# Nanobody design against a bacterial DUF4258 domain-containing protein

Target sequence: MKPIRLTKHARGYFERRGFTVDEVETAIRSETWQSAEKGRLECAREYEFGRDWNGCRYAWKKVNPIFVEEETEIVVITVYTFYY

Starting nanobody (numbered sequentially, not by an antibody scheme): EVQLVESGGGVVQPGGSLRLSCAASGSIFSIGLMAWYRQAPGKQRELVALIFDGGRTLSADSVKGRFTISRVNAKDTVYLQMNSLRPEDTALYYCYMQTADDDGQPFYWGQGTLVTVSS

Predicted starting complex, target first:
């Protein structure tokens, strides 16, 4: 398996967007990859959340990495998170 | 700044139908999801239905088969078609949106539109 690396840009959002490296890696390893903008790839995985965030309770968190597959590694450019 | 404006609420008899609309205005780069929540007096706000940017939808079990969420392509508008309404559907219905922009992914909530189902 190719190693997965998060860019400094992606790592800058850990707290603000509420994802972990394990969640990102699990999504990339387990979910179907689809085309994203700018020739990039994406996938997503839903996780139970069941907590308050910004004053509202959300049952689910979806972690959505945006990445490229290079010759020797997978590079995660950014990660979106969605709460619902 | 983005604003969400709901409309279409009102009073309807059990078994009736309503269609709620939510229009987003302001500077929006990319919508990641739009949804409807509802809150009845004394209860917590709950998800009713949502639609992701790719078109996949989810609905609460309590409304499956009765409510349909939809989104008009290329517009920042979401609808909730509510059929076979029941008194327990009475609530303030809120529009919710989260963007998919790289900077912040802010959340937006509307002010709500009241739906009352009674005889």

Every structure and binding effect described here was computed, and none was measured.

## The CDR3 loop and the edge of CDR2

The D103E mutant left predicted binding about the same, and the starting design remained the incumbent. In CDR3, D103 only grazed target Y13, R16 and R17. Glutamate kept the charge and brushed Y13 and R17, so its extra length apparently found little use.

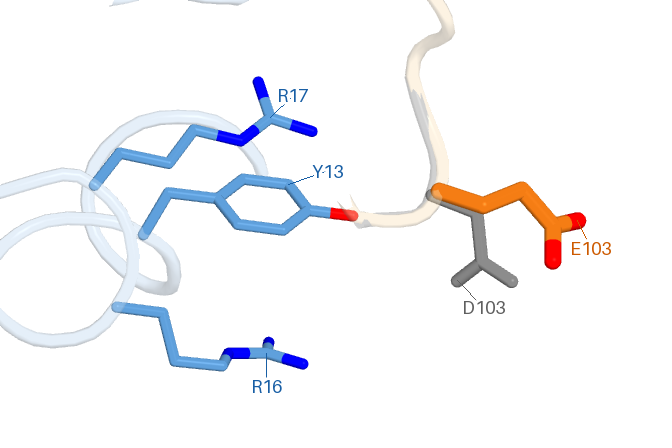
D103E beside target Y13, R16 and R17, with the old side chain gray, the new one orange and target residues blue. Here and below, any dashes link polar atoms that lie close in one sampled model; the text counts only contacts that most of the models share.

With R56L and T99H, computed binding went down. R56 in CDR2 had formed a salt bridge with target E46, despite the like charge of target K62 nearby, while T99 in CDR3 had little contact with target F82. The mutant could not be placed reliably. Leucine cannot pair with an acid, which may have contributed.

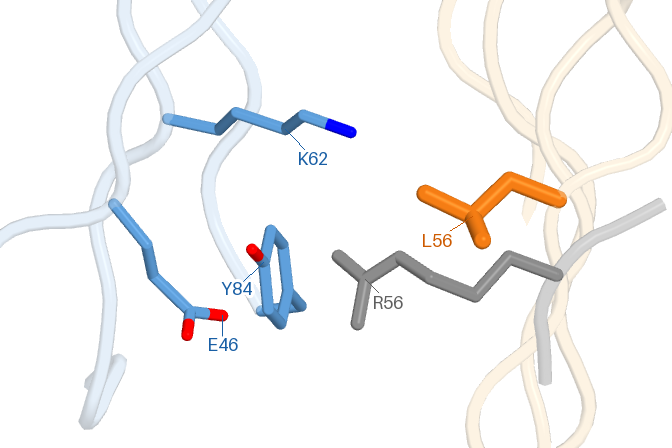
R56L with target E46, K62 and Y84.

Pairing A100V with D103E made no real difference to predicted binding. In CDR3, A100 had packed against target F82 and hydrogen-bonded through its backbone to target Y80. Valine packed on both rings without that bond, E103 stayed peripheral, and binder D102 lost its backbone bond to target R17. Gains and losses may have cancelled.

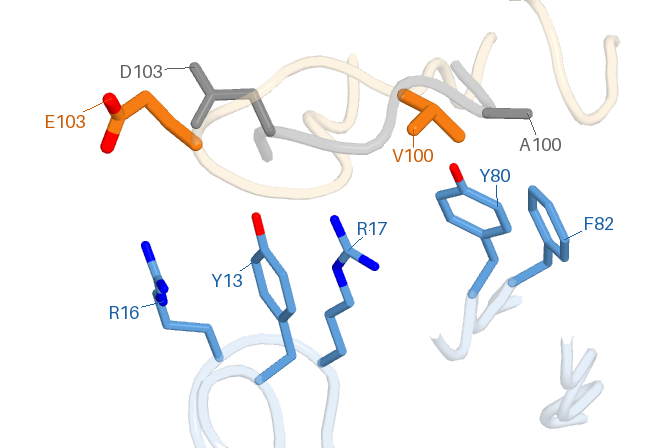
A100V and D103E with target Y13, R16, R17, Y80 and F82.

Predicted binding was weaker for the CDR3 mutant D101E with F107H. Position 101 went from skimming target R17 and Y80 to a backbone hydrogen bond with R17. However, F107 had rested against target W53 and Y83, whereas the more polar histidine lay against target N54. Lost aromatic packing was a plausible cost, though neither replacement was tested alone.

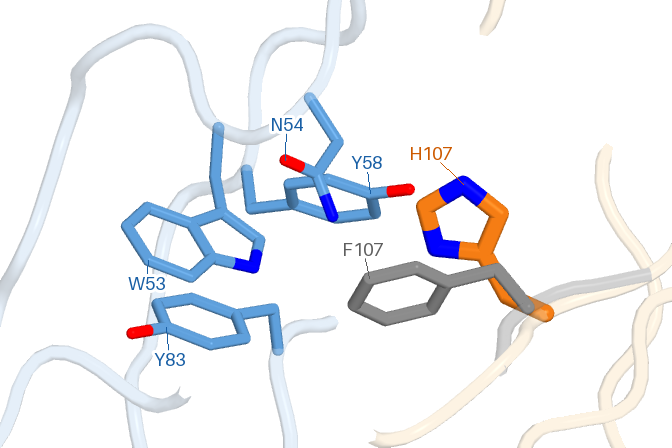
F107H with target W53, N54, Y58 and Y83.

## The surface around target F82 and Y84

G32F together with L58W lowered computed binding. G32 in CDR1 had lain at the fringe of target F82, and L58 in CDR2 had packed on target Y84. No dependable pose emerged, so crowding by the large new rings was only a possible explanation.

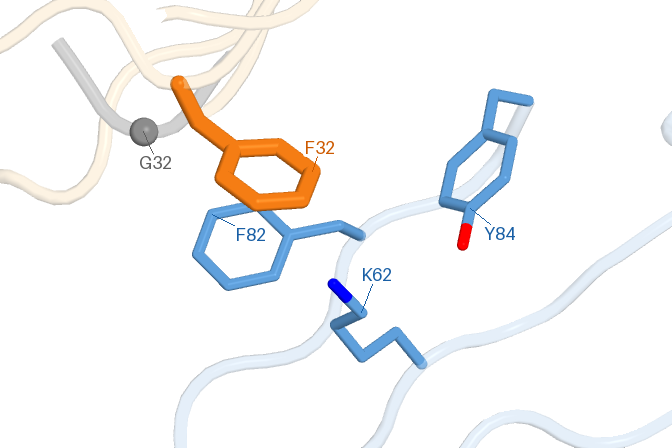
G32F with target K62, F82 and Y84.

The mutant carrying L33Y and F52G also had weaker predicted binding. L33 in CDR1 had packed against target F82 and Y84, and F52 in CDR2 against target K62 and Y84. Its binding mode was uncertain, but glycine removed a packing surface outright, and tyrosine may have fitted the leucine's space poorly.

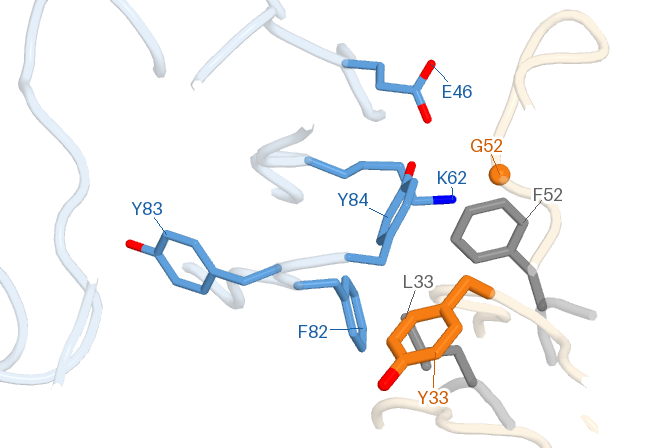
L33Y and F52G with target E46, K62, F82, Y83 and Y84.

## CDR3 along the target strand

Computed binding fell sharply with Q98Y and D102K. Q98 had packed on target F82 and hydrogen-bonded to the backbone of target T81 and Y83. D102 had made a salt bridge with target R17, hydrogen bonds to target H9 and T78, and backbone bonds to target Y13 and R17. The model found no convincing pose. Lysine probably suited this acid-binding site badly, though the bulky tyrosine could also have hurt.

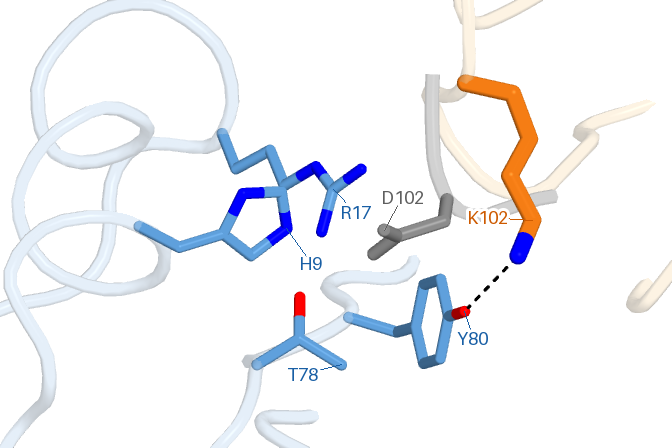
D102K with target H9, R17, T78 and Y80.

Q98E combined with F107I gave much weaker predicted binding, with no trustworthy pose. Glutamate put a negative charge where glutamine had faced target backbone and the F82 ring, and isoleucine removed the flat surface that had met target W53 and Y83. Either could have been responsible.

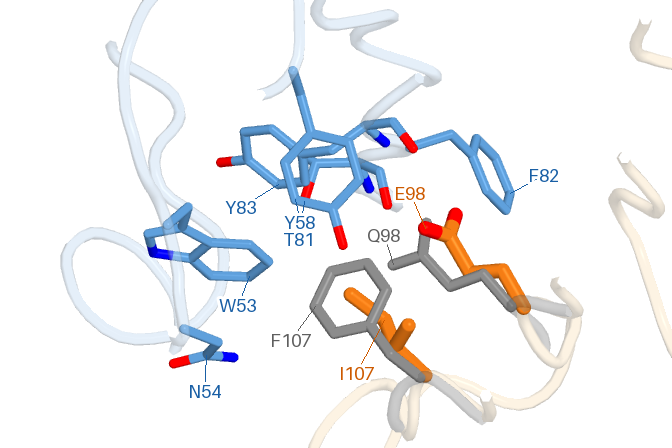
Q98E and F107I laid onto the earlier design's pose, with target W53, N54, Y58, T81, F82 and Y83.

## CDR1, CDR2 and their neighbors

With F52W and L58R, computed binding went up substantially, and this mutant became the incumbent. Tryptophan kept the phenylalanine's packing on target K62 and Y84 and extended it to target F82. Position 58 traded packing on Y84 for a salt bridge with target E46, while binder R56 lost its own bridge to that acid. The broader ring and the relocated ion pair could both have helped.

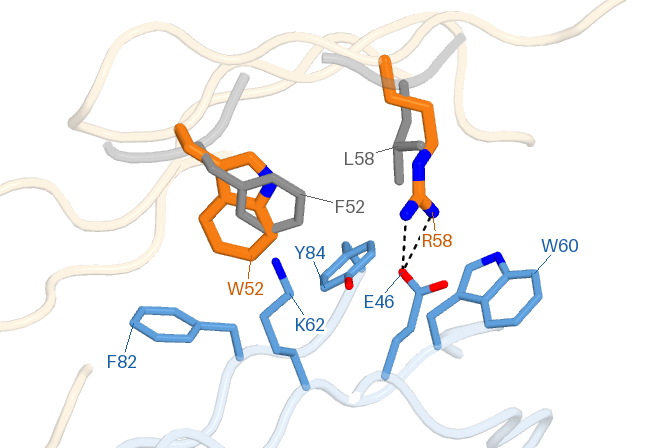
F52W and L58R with target E46, W60, K62, F82 and Y84.

Adding S30R and Q98V made predicted binding stronger, and both were carried forward. S30 in CDR1 had made no lasting contact, but arginine reached target E37 to form a salt bridge. Valine still packed on target F82, without the glutamine's hydrogen bonds to the target backbone. Binder A100 and F107 also lost their packing on target F82 and W53, respectively. Those interactions were evidently dispensable here, although the gain could not be assigned to either replacement.

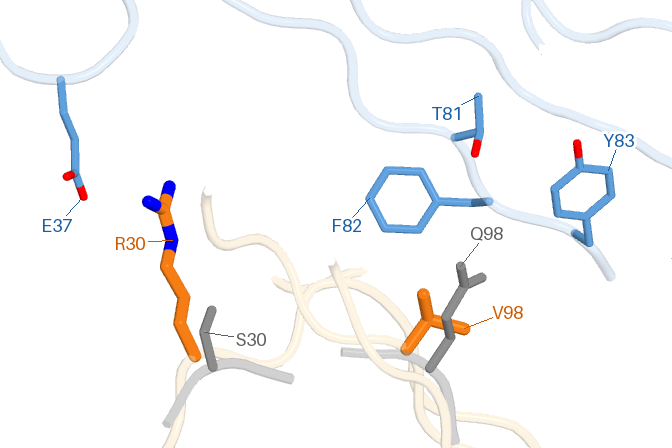
Q98V and S30R with target E37, T81, F82 and Y83.

L33M with D101S sent computed binding far down, and the complex could not be modelled with confidence. Flexible methionine replaced the branched leucine against target F82 and Y84, and serine removed a charge that had lain loosely beside target R17 and Y80. The old contacts did not readily explain so large a drop.

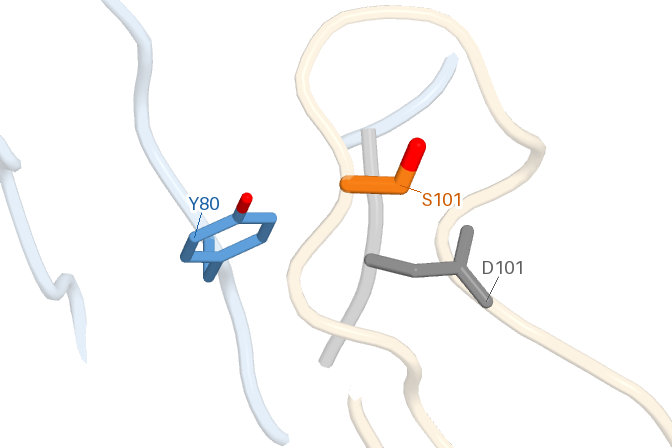
D101S beside target Y80.

Predicted binding was far weaker with L50P and R58S in CDR2. L50 had packed on target Y84, and R58 had paired with target E46. No reliable pose was obtained. Serine cannot form that salt bridge, and proline may have distorted the nanobody's backbone.

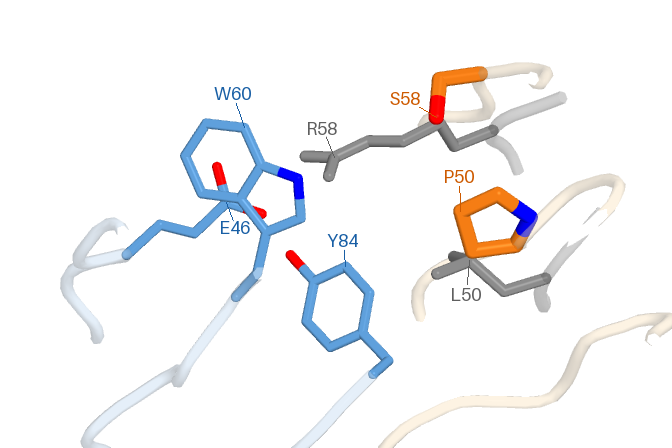
R58S and L50P with target E46, W60 and Y84.

The combination of L33F and A100L cut computed binding steeply. Phenylalanine packed on target F82 and Y84 as leucine had, and L100 packed on target Y80 and F82, which alanine by now only skimmed. Elsewhere, binder R58 met target W60, binder Y96 switched its hydrogen bond from the target Y83 backbone to target Y58, and framework W109 lost its bond to Y58. These shifts suggested that the added bulk had reseated the nanobody.

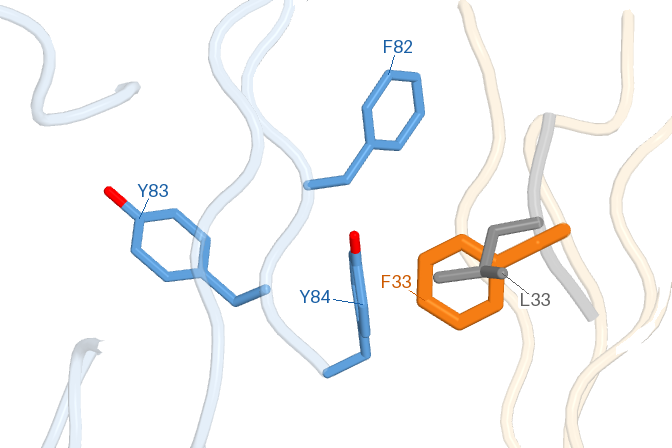
L33F with target F82, Y83 and Y84.

For G32N with L50I, predicted binding was much weaker. Asparagine packed on target F82, and isoleucine stayed against target Y84. Binder Y96 and A100 gained packing on Y84 and F82, respectively, but binder L33 lost F82, and binder W52 lost both F82 and target K62. The new contacts seemed to come at the expense of better ones.

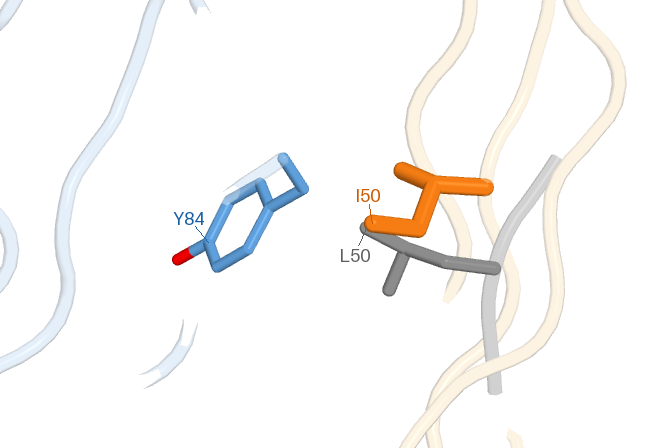
L50I against target Y84.

## The target's helical edge and aromatic strand

On its own, D103L caused a large fall in computed binding and left the pose unresolved. D103 had only brushed target Y13 and R16, so direct contacts did not account for this. Since glutamate had been tolerated earlier, an acidic or polar side chain may have mattered near the target's arginines, or for the shape of CDR3.

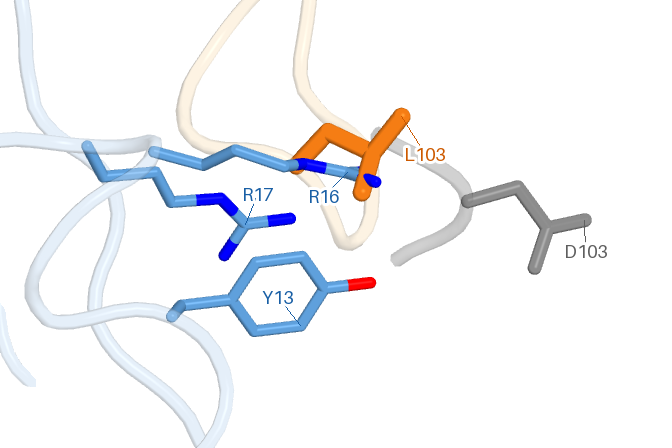
D103L laid onto the earlier design's pose, with target Y13, R16 and R17.

G32D with L50I likewise made predicted binding far weaker, with no credible pose. Aspartate brought a charge to the edge of target F82, while isoleucine moved the branch point of the side chain facing target Y84. Both L50I mutants had also lost G32, so the two effects could not be separated.

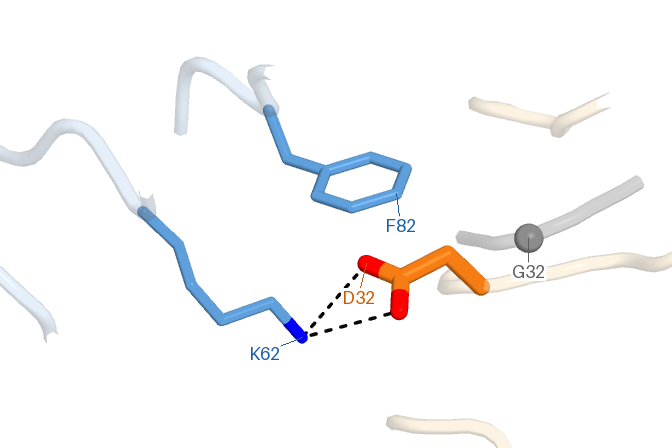
G32D with target K62 and F82.

Computed binding dropped heavily with L50V and Q105L. Valine still packed on target Y84. In CDR3, Q105 had packed on target Y80 and hydrogen-bonded to the target T81 backbone, whereas leucine offered only packing, against target R17, Y80 and T81. Binder R30 moved from target E37 to E42, N64 and Y80, and binder W52 lost target F82 and Y84. That rearrangement may have cost more than the new contacts returned.

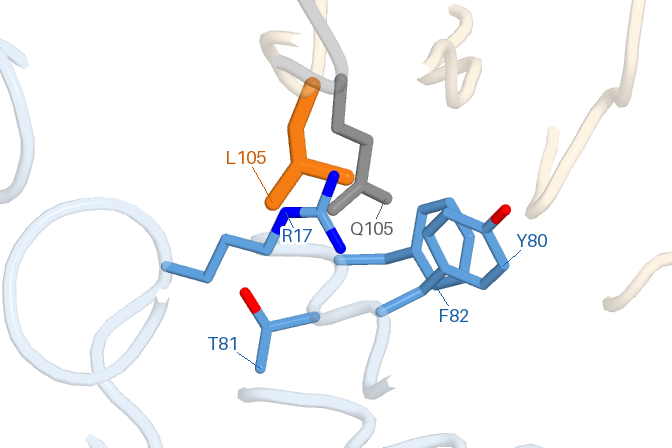
Q105L with target R17, Y80, T81 and F82.

A100L alone raised computed binding and joined the incumbent. Where alanine had hardly reached target Y80 and F82, leucine packed on both and made a backbone hydrogen bond to Y80. Binder Y96 and Q105 also gained packing on target Y83 and R17, respectively. Leucine probably filled a space that the shorter valine had not exploited. The result also implicated L33F, alone or in combination, in the earlier pair's decline.

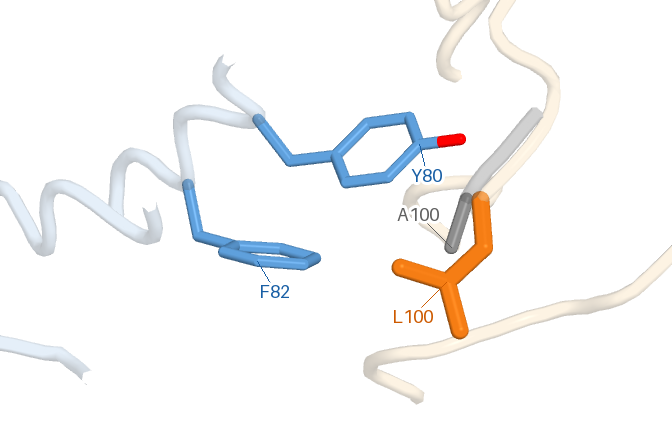
A100L against target Y80 and F82.

With W52Y and F107Y, predicted binding became much weaker. Y52 packed on target K62 and Y84 and hydrogen-bonded to target E46 and Y84, but no longer covered target F82. Position 107 left target N54 to pack on target Y83 and bond to the target T81 backbone. Meanwhile, binder R30 lost its salt bridge, L33 its packing on F82, and Y96 its packing on Y83. The new hydrogen bonds apparently did not compensate.

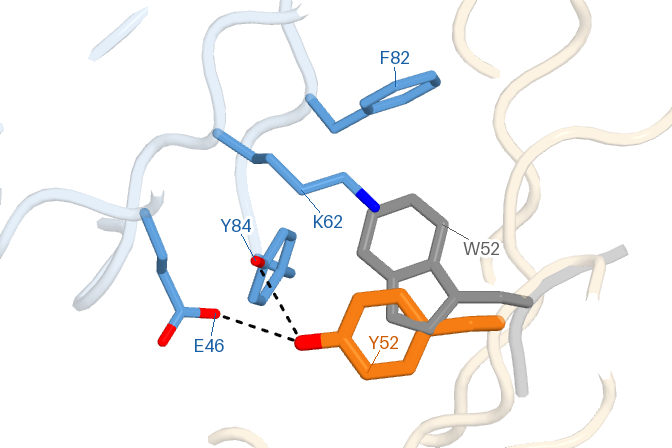
W52Y with target E46, K62, F82 and Y84.

## The complete interface

The best design carried S30R, F52W, L58R, Q98V and A100L. Its interface was modelled with confidence, and its predicted binding was far stronger than that of the start.

Final nanobody: EVQLVESGGGVVQPGGSLRLSCAASGSIFRIGLMAWYRQAPGKQRELVALIWDGGRTRSADSVKGRFTISRVNAKDTVYLQMNSLRPEDTALYYCYMVTLDDDGQPFYWGQGTLVTVSS

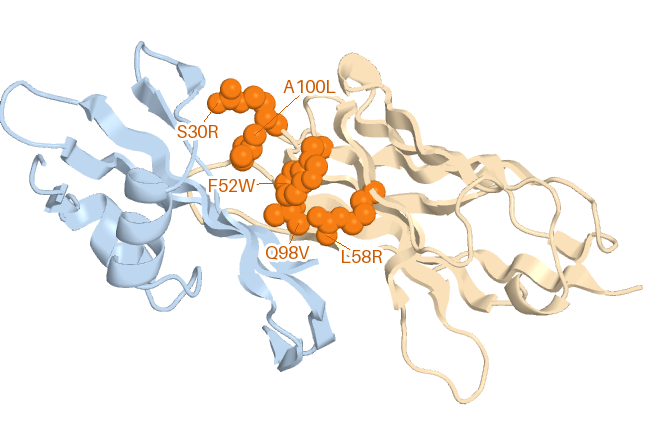
The final complex, with the target pale blue, the nanobody pale orange and side chains that differ from the start as orange spheres.

The predictions favored close, nonpolar coverage of target Y80, F82 and Y84. On the binder, that meant leucine at 33, 50 and 100, tryptophan at 52 and valine at 98. Binder Y96 and W109 extended the interface over target Y58, with F107 beside target N54.

Around this core, the predictions favored complementary charges: binder arginines at 30 and 58 for target E37 and E46, and aspartate at 102 for the site formed by target H9, R17 and T78. They also supported keeping an acid at binder 103 and glutamine at 105, which bonded to the target backbone.

The clearest replacements to avoid were D103L and L33F. Every mutant that changed binder G32, L33, L50 or F107, or reversed the charge at 102, also had weaker predicted binding, although each carried a second replacement. Added contacts generally went with lower computed binding when they disturbed the packing of binder L33 and W52 on target F82.